The target is a bacterial glycosyltransferase subfamily 4-like N-terminal domain-containing protein, with this sequence: MKNKKIIIIASAIFPFQSPRANRATELAKEFGKQGHDVTIYGVLGDYDYSVFEAKNNVKVKNIEKMTFATLNSDNSGKETFLNKILRRLLGRWLEFPNIEFMFKMTKILKKEKGTDMLISIAYPHPIHWGCALAKARMGVKFPKLWVADCGDPYMGNPIETPVFYFKYIEKWFCRNVDYITIPIEEGRSAYYSDFRDKIKVIPQGFDFDLVRIDSKEPNNEVPTFIYSGVFYQGVRDPRVFLDYLSKVLINFKFIIYTQSKDILEPYKSKLGEKLIIKDYVTREELLVELAKADFLVNFENGNAVQSPSKLIDYALAKRPIMSVSSFAIDEDNIERFLKGDYSGKLEVHNIDQYDIRNVADKFISLSSGDLLK

The starting design is a 74-residue minibinder: MVVRILRFTNEKLRLELDNGDILDFDVLDIQMGFLFGDVRFLAEVLVKDKDGKRYVVIIEYDRRDRPRVDIKKL

Structure prediction before any mutation:
């Protein structure tokens, strides 16, 4: 039997939306689907989890009432200027109010007998510190494997460096954890060199089975291509591409699903029936429409790391992807795509690494002994 | 200007403005990802107010999951 007893601890979970809440929630759902004994802890509101628990085969439990930390609860009162300053100072110097998490973990973990794998999720990092404290207090009763999942580095954060004395608590937690998981390889160098061998790259997981997509080859009368997303002038900007398309002699249809309609207004008359602007639709509805296109358009902003969720949706549609710089188009590649030559398509390698099934399997592999140390 | 997210779920988005006003939206769609190099996490949220007007709410999360919010009317 391969079933594990798994405890996941996060500050927030479903129905809340944040990068960490979605990480914790999607892992818990997939572990429950695989038949593991899964308990997920978060700071809960008044939501009735009974349907979520039954649907996903997951137990949901509350982290005991947080006296000072209502991180994901609604705040109903106006905050005075003085209270804003005090909150900022306490947050900076003491990790207040999140430091309260540090002192809740031992009580939680003592209630959970025989845990095979503990996954603690930052931010906030005091959850990891609390797990380290629980390890010191519980000895052999502590979970068999502790994995600390980190969205962002703490002491190695390139934008906001914590106060110097927090390095001692980070080193302490890193010495005690079995593995540290990070979403991308580039984050490894933000950790102290002594602990980099504990770091495993496990990316964000996405549910690949949202919608069944008919993969039948499209049969469009003219080259038909789709972009879906938001435009930001000067960053993700369609205008250079649209200017070029205004000069193209080949007939085509460019369909754009966007809420950013103002930037497109000058091109309605220039492109006429070749430009079709549609209202934003749900992800499931969009995937069906993407699969009907001859090819898909991706706009790059010069950053190599794009939103993986958009590229995953494009890859799931199983159509060639033409990547276009907002500032410097490749006219020869565009002409090739318009003629059905997709040799210049964006290669989305190893898309399966983002499948929540594979992400969950990577966590389970850490507990099997085959990948230890 | 948005100063806080009061509620953000798969169904509801509630925002507090700097003048104390509350914006209350129904969530229609969420696209969540991250921007490497800046280590920010980005959410693009399609929402609808009580009158049926649609907006895209762009939420950039810092390294402590602290959001910065921008609202674009559709």
């Amino acid at each position: 039997m391969k079933n594990k007893k798994i405890i996941i601890i996060a500050s927030a979970i479903f129905p809340f939306q944040s990068p960490r809440a979605n990480r914790a929630t999607e892992l818990a759902k997939e572990f429950g689907k695989q038949g593991h004994d899964v308990t997920i802890y978060g700071v809960l509101g008044d939501y009735d989890y009974s349907v979520f628990e039954a649907k996903n085969n997951v137990k949901v439990k509350n982290i005991e009432k947080m006296t000072f930390a209502t991180l994901n609860s609604d705040n109903s009162g106006k905050e005075t200027f003085l209270n804003k300053i005090l909150r900022r100072l306490l947050g900076r110097w003491l990790e207040f109010p999140n430091i309260e998490f540090m002192f809740k973990m031992t009580k939680i973990l003592k209630k959970e007998k025989g845990t095979d794998m503990l996954i603690s999720i930052a931010y906030p990092h005091p959850i990891h510190w609390g797990c380290a404290l629980a390890k010191a207090r519980m000895g052999v009763k502590f979970p068999k494997l502790w994995v600390a999942d980190c969205g962002d580095p703490y002491m190695g954060n390139p934008i906001e460096t914590p106060v110097f004395y927090f390095k001692y608590i980070e080193k302490w937690f890193c010495r005690n954890v079995d593995y540290i998981t990070i979403p991308i390889e580039e984050g490894r160098s933000a950790y102290y060199s002594d602990f980099r061998d504990k770091i495993k790259v496990i990316p964000q997981g996405f549910d690949f089975d949202l919608v069944r997509i008919d993969s039948k080859e499209p049969n469009n009368e003219v080259p038909t291509f789709i972009y879906s997303g938001v435009f930001y002038q000067g960053v993700r900007d369609p205008r250079v591409f649209l200017d070029y398309l205004s000069k193209v002699l080949i007939n085509f249809k460019f369909i754009i699903y966007t809420q950013s309609k103002d930037i497109l207004e000058p091109y309605k008359s220039k492109l006429g029936e070749k430009l079709i602007i549609k209202d934003y639709v749900t992800r499931e509805e969009l995937l069906v429409e993407l699969a009907k296109a001859d090819f898909l358009v991706n706009f790059e902003n010069g950053n190599a790391v794009q939103s993986p969720s958009k590229l995953i949706d494009y890859a799931l549609a199983k159509r060639p992807i033409m990547s276009v710089s907002s500032f410097a188009i490749d006219e020869d590649n565009i002409e090739r795509f318009l003629k059905g030559d997709y040799s210049g398509k964006l290669e989305v390698h190893n898309i399966d690494q983002y499948d929540i099934r594979n992400v969950a399997d990577k966590f389970i592999s850490l507990s099997s002994g085959d990948l230890l140390k | 200007m948005v100063v806080r997210i009061l509620r953000f779920t798969n169904e509801k988005l509630r925002l507090e403005l700097d003048n104390g006003d509350i914006l209350d939206f129904d969530v229609l769609d969420i696209q969540m990802g991250f921007l490497f190099g800046d280590v920010r996490f980005l959410a693009e949220v399609l929402v609808k107010d009580k009158d049926g007007k649609r907006y895209v709410v762009i939420i950039e999360y810092d390294r402590r999951d602290r959001p910065r919010v921008d609202i674009k009317k559709l």

The site includes the target's F14–N22 stretch, loops bearing D152, I184, F206, Y232 and Y280, and the V305–L311 segment. All structures and binding effects here come from computation, and none is an experimental result.

Problem: Round 1 makes the binder mutations R4→A and V56→K. R4, on strand 1, grazes target N75, and V56, on strand 5, rests against target Q259. How does the design respond?

Solution: Predicted binding is weaker, and the binder cannot be placed reliably. Either mutation could be responsible, and the starting design remains the running best.

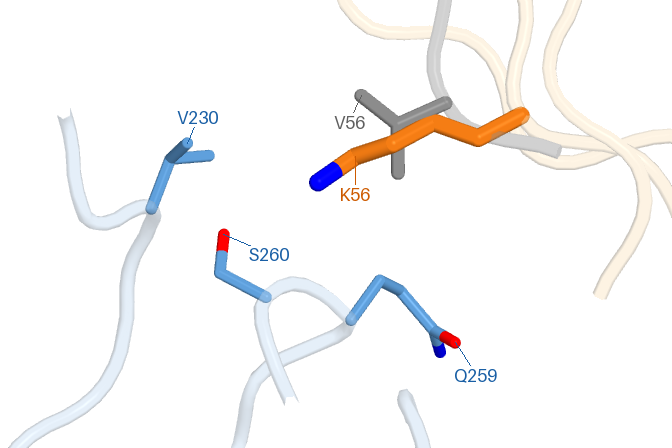
V56→K near target V230, Q259 and S260, with the old side chain gray, the new one orange and the target blue. The close-ups each come from a single predicted structure, whose polar contacts are dashed; the text follows the consensus of the predictions, so the two can differ.

Problem: Round 2 tries R64→M in a binder loop, where the arginine leans on target Y123. What follows?

Solution: The modelled interaction gets stronger, making this the running best. The binder shifts, and M64 meets target H125 and Y154. Binder L46 and V56 gain contacts with target Q259 and V230, respectively, while binder Q31 loses its hydrogen bond to target Y280. A flexible, uncharged side chain probably suits this aromatic patch.

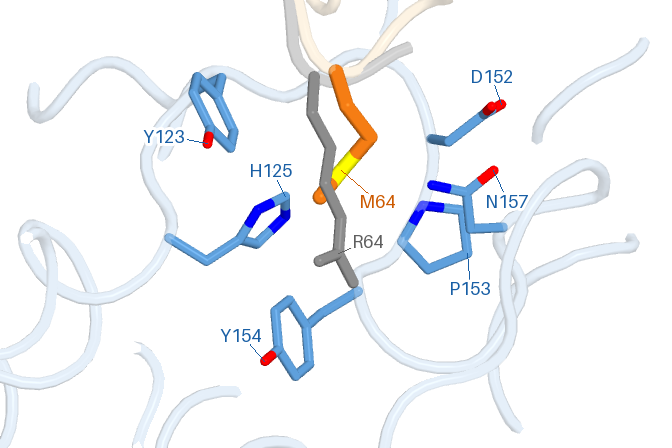
R64→M with target Y123, H125 and Y154.

Problem: Round 3 introduces G37→E at a binder loop position with no lasting target contact. Does it matter?

Solution: Predicted binding is much weaker, with no dependable pose, so G37 stays. Contacts do not explain this, but the loop may need a backbone shape that glycine adopts easily.

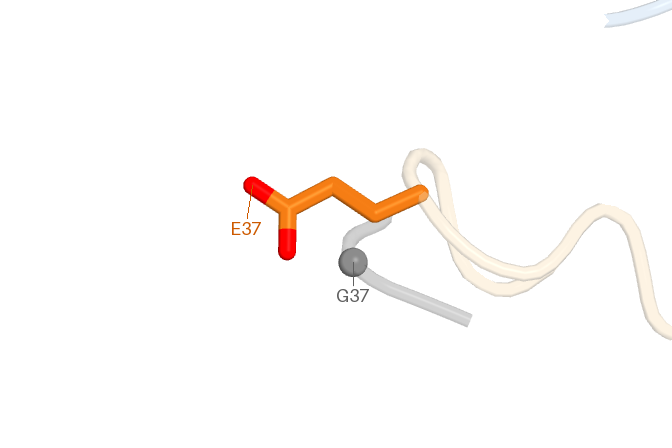
G37→E, with no target residue near enough to draw.

Problem: Round 4 pairs R40→Y with M64→F, both in binder loops. R40 brushes target I159, and M64 lies against target H125 and Y154. What is the effect?

Solution: The pair is expected to reduce affinity and is dropped. In a shifted pose, Y40 skims target Q306, F64 moves to target P153 and P158, and binder E44 loses its hydrogen bond to target Y232. A rigid ring may fit less well than methionine, though Y40 could also be the cause.

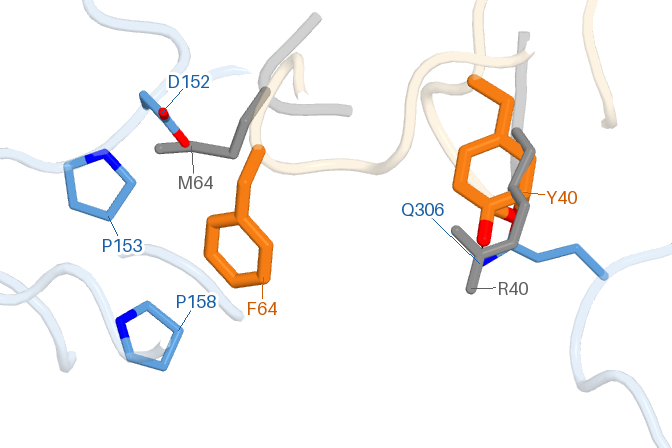
M64→F and R40→Y with target P153, P158 and Q306.

Problem: Round 5 lengthens a binder loop residue with D65→E. D65 touches target P19 and Y123, and forms a salt bridge and a hydrogen bond with target R20, the latter to its backbone. How does glutamate compare?

Solution: The modelled interaction gets weaker, so D65 stays. E65 keeps the salt bridge but loses the backbone hydrogen bond and Y123, and the bond from binder E44 to target Y232 also goes. Length seems to matter as well as charge.

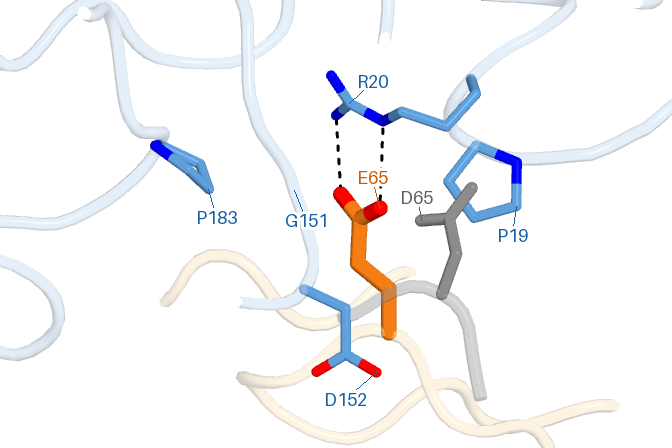
D65→E beside target P19, R20 and D152.

Problem: Round 6 removes binder charges with E44→Q and D65→S. E44, on strand 4, hydrogen-bonds to target Y232 and pairs with target R236, while D65 engages target P19, R20 and Y123. What happens?

Solution: Predicted binding is weaker, and neither mutation is kept. The binder moves, leaving Q44 with a backbone-mediated hydrogen bond to target Y280 and S65 without a steady partner. The lost salt bridges are a likely cause, though their shares cannot be separated.

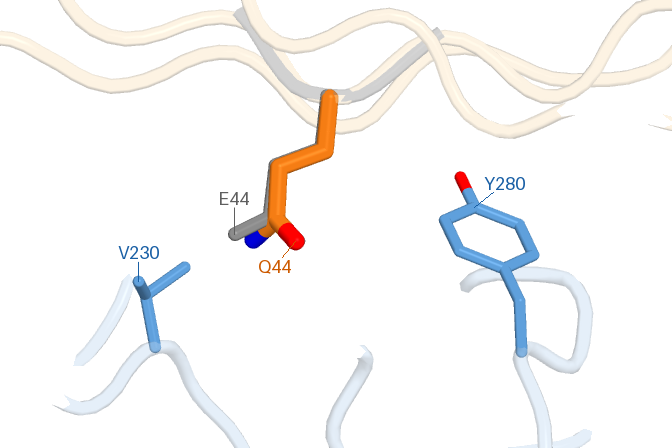
E44→Q with target V230 and Y280.

Problem: Round 7 tests N10→Q in a binder loop, where asparagine hydrogen-bonds to target Q17. What does the extra methylene do?

Solution: It is expected to reduce affinity sharply, and is rejected. Q10 loses the hydrogen bond and only grazes target F14, P15 and Q17. The longer side chain probably fits poorly this close to the target loop.

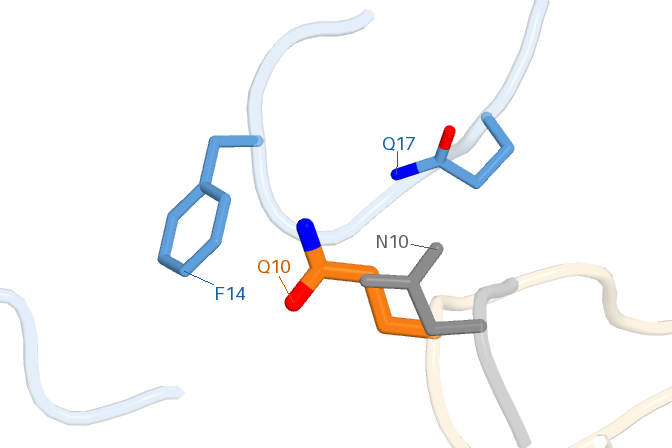
N10→Q beside target F14 and Q17.

Problem: Round 8 combines I30→S on binder strand 3 with R63→W on strand 5. I30 rests on target Q17, and R63 forms a salt bridge with target D152. How does the pair fare?

Solution: The modelled interaction gets weaker, leaving the running best unchanged. S30 loses contact, and W63 settles against target P153, I184 and G187 as the pose shifts. The new packing apparently does not repay what is lost.

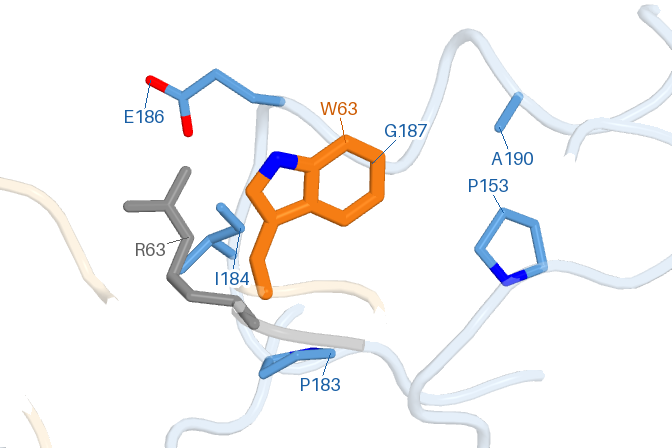
R63→W with target P153, I184 and G187.

Problem: Round 9 makes the binder mutations N10→V and A43→Y. N10 hydrogen-bonds to target Q17, while A43, on strand 4, has no persistent contact. What is the result?

Solution: Predicted binding is stronger, and both are carried forward. V10 sits against target F14 and forms a backbone-to-backbone hydrogen bond with target P15. Y43 covers target S18, P19 and N22, hydrogen-bonding to N22 and the S18 backbone. Compact valine may fit where glutamine does not, and tyrosine may fill unused space, but neither is tested alone.

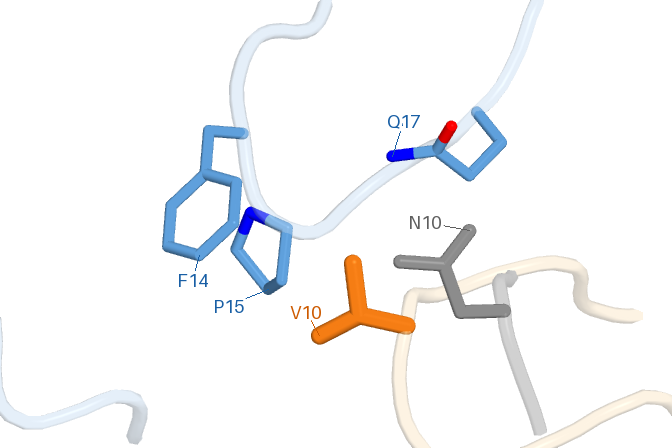
N10→V with target F14, P15 and Q17.

Problem: Round 10 brings R7→F on binder strand 1 and D38→N in a loop. R7 lightly touches target F16, and D38 has no regular partner. Which way does this go?

Solution: These mutations are expected to enhance affinity, and both join the running best. F7 lies against target F16, N38 brushes target I184, and binder M64 gains target P19 and G151. Aromatic packing is a plausible reason, although removing the charge at 38 may contribute.

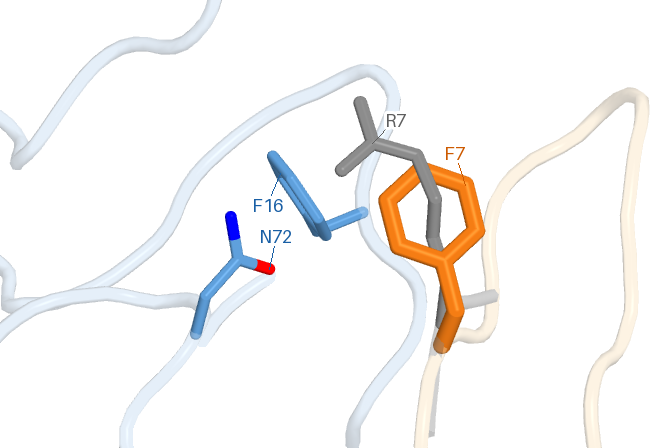
R7→F with target F16 and N72.

Problem: Round 11 tries R54→V on binder strand 5 with D65→M. R54 skims target Q259, while D65 now touches target Y123 and lies near the similarly charged target D152. What changes?

Solution: Predicted binding is weaker, so both are discarded. V54 makes no steady contact. M65 reaches target P19, G151 and D152, but binder M64 loses P19, R20 and G151. The methionines may compete for one surface, offsetting any relief of charge repulsion.

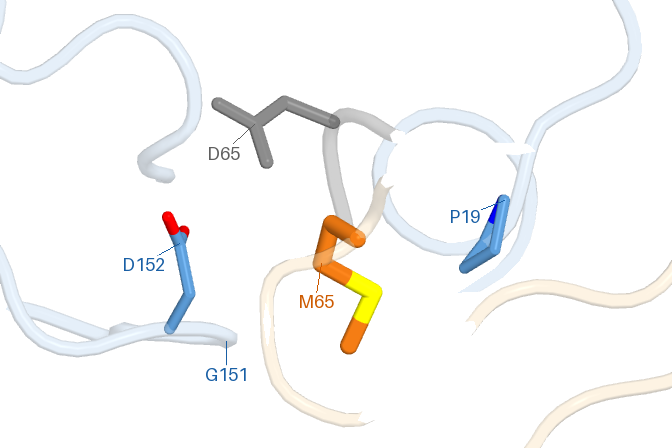
D65→M with target P19, G151 and D152.

Problem: Round 12 applies M32→Y on binder strand 3 and L42→A on strand 4. M32 contacts target Q204 and F206, and L42 contacts target S307. How does the interface respond?

Solution: The modelled interaction gets weaker, and the running best stands. Y32 retains only F206, and A42 loses contact. The binder shifts, pulling its V39 off target P183 and I184 and its Y43 off target P19. The original side chains probably fit this surface more closely.

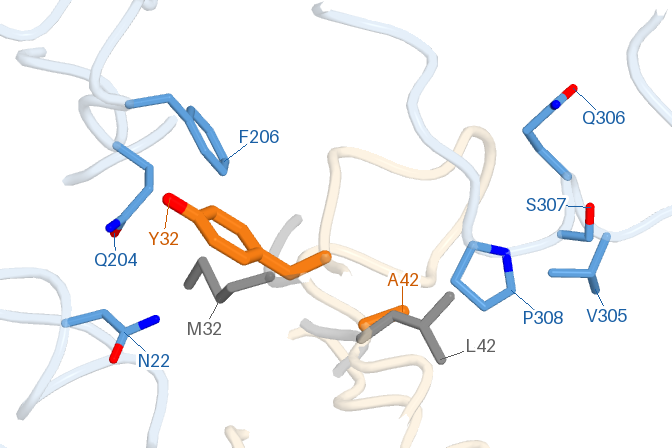
M32→Y and L42→A with target Q204, F206 and S307.

Problem: Round 13 couples R4→Y with V39→S. Binder R4 now forms a salt bridge with target D74, and loop residue V39 nestles against target P183 and I184. What is the outcome?

Solution: Predicted binding is weaker, and neither is retained. Y4 merely grazes target R87, and S39 keeps only I184. Losing the charge pair, the nonpolar packing or both could explain it.

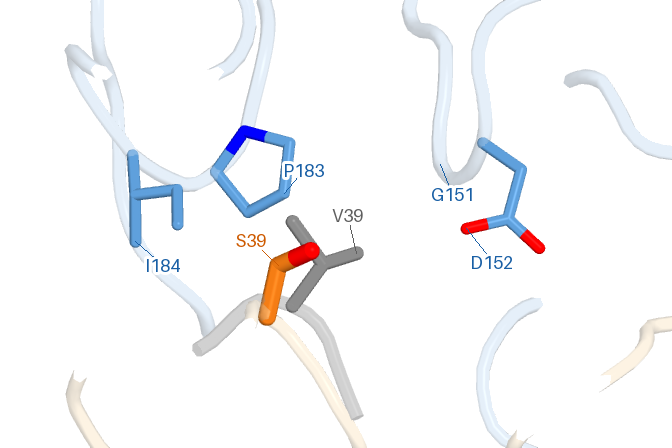
V39→S beside target P183 and I184.

Problem: Round 14 adds a side chain with G33→L on binder strand 3, where glycine lightly contacts target F206, P308 and S309. What does the bulk do?

Solution: It is expected to reduce affinity, so glycine stays. L33 presses against target S309 but no longer touches the others, suggesting there is little room here.

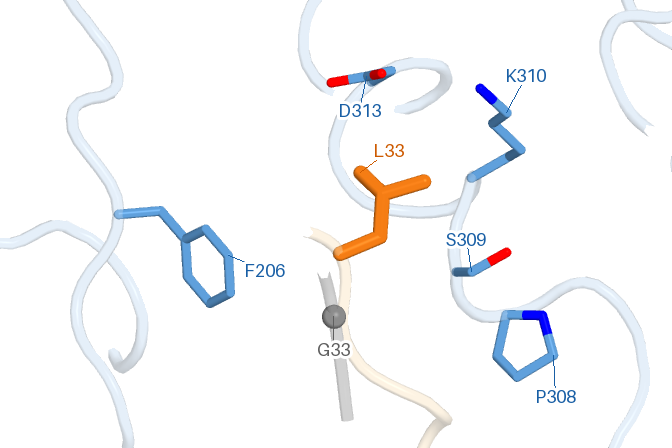
G33→L with target F206, P308 and S309.

Problem: Round 15 adds a hydroxyl with F8→Y on binder strand 1. F8 rests against target Q17, and their backbones share a hydrogen bond. How does tyrosine compare?

Solution: The modelled interaction gets weaker, and F8 is kept. Y8 preserves both contacts, so nothing local explains the result. Elsewhere some contacts form, while binder V39, R63 and M64 lose target P183, I159 and P19, respectively.

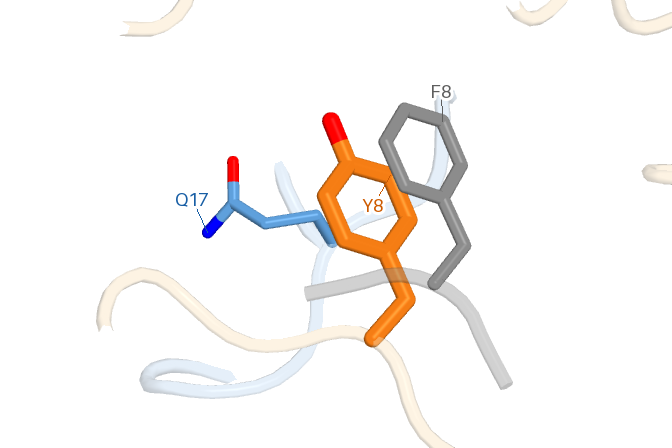
F8→Y beside target Q17.

The best design overall comes from round 10 and carries R7→F, N10→V, D38→N, A43→Y and R64→M. Its interface is modelled with confidence, and its predicted binding is much stronger than the starting design's.

Its sequence is: MVVRILFFTVEKLRLELDNGDILDFDVLDIQMGFLFGNVRFLYEVLVKDKDGKRYVVIIEYDRMDRPRVDIKKL

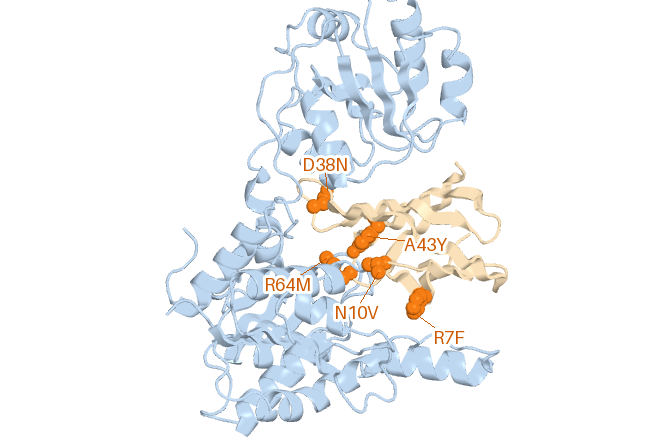
The final complex, with the target pale blue, the binder pale orange and the mutated side chains as orange spheres.

The predictions favor a binder that follows the target's F14–Q17 loop, with aromatic residues at 7 and 8, a compact residue at 10, and backbone hydrogen bonds from 8 and 10. Binder Y43 offers a ring and hydroxyl to target S18, P19 and N22, while flexible M64 fits against target P19, R20, G151 and D152. Nonpolar binder residues 32, 34, 36, 39 and 42 cover target F206, Y354, L311, I184 and S307.

The favored charges are binder R4 opposite target D74, binder E44 opposite target R236 and K310, and binder R63 opposite target E160, although these are only ever changed alongside other mutations. The predictions argue against leucine for G33, glutamate for G37 or D65, glutamine at 10 and tyrosine at 8.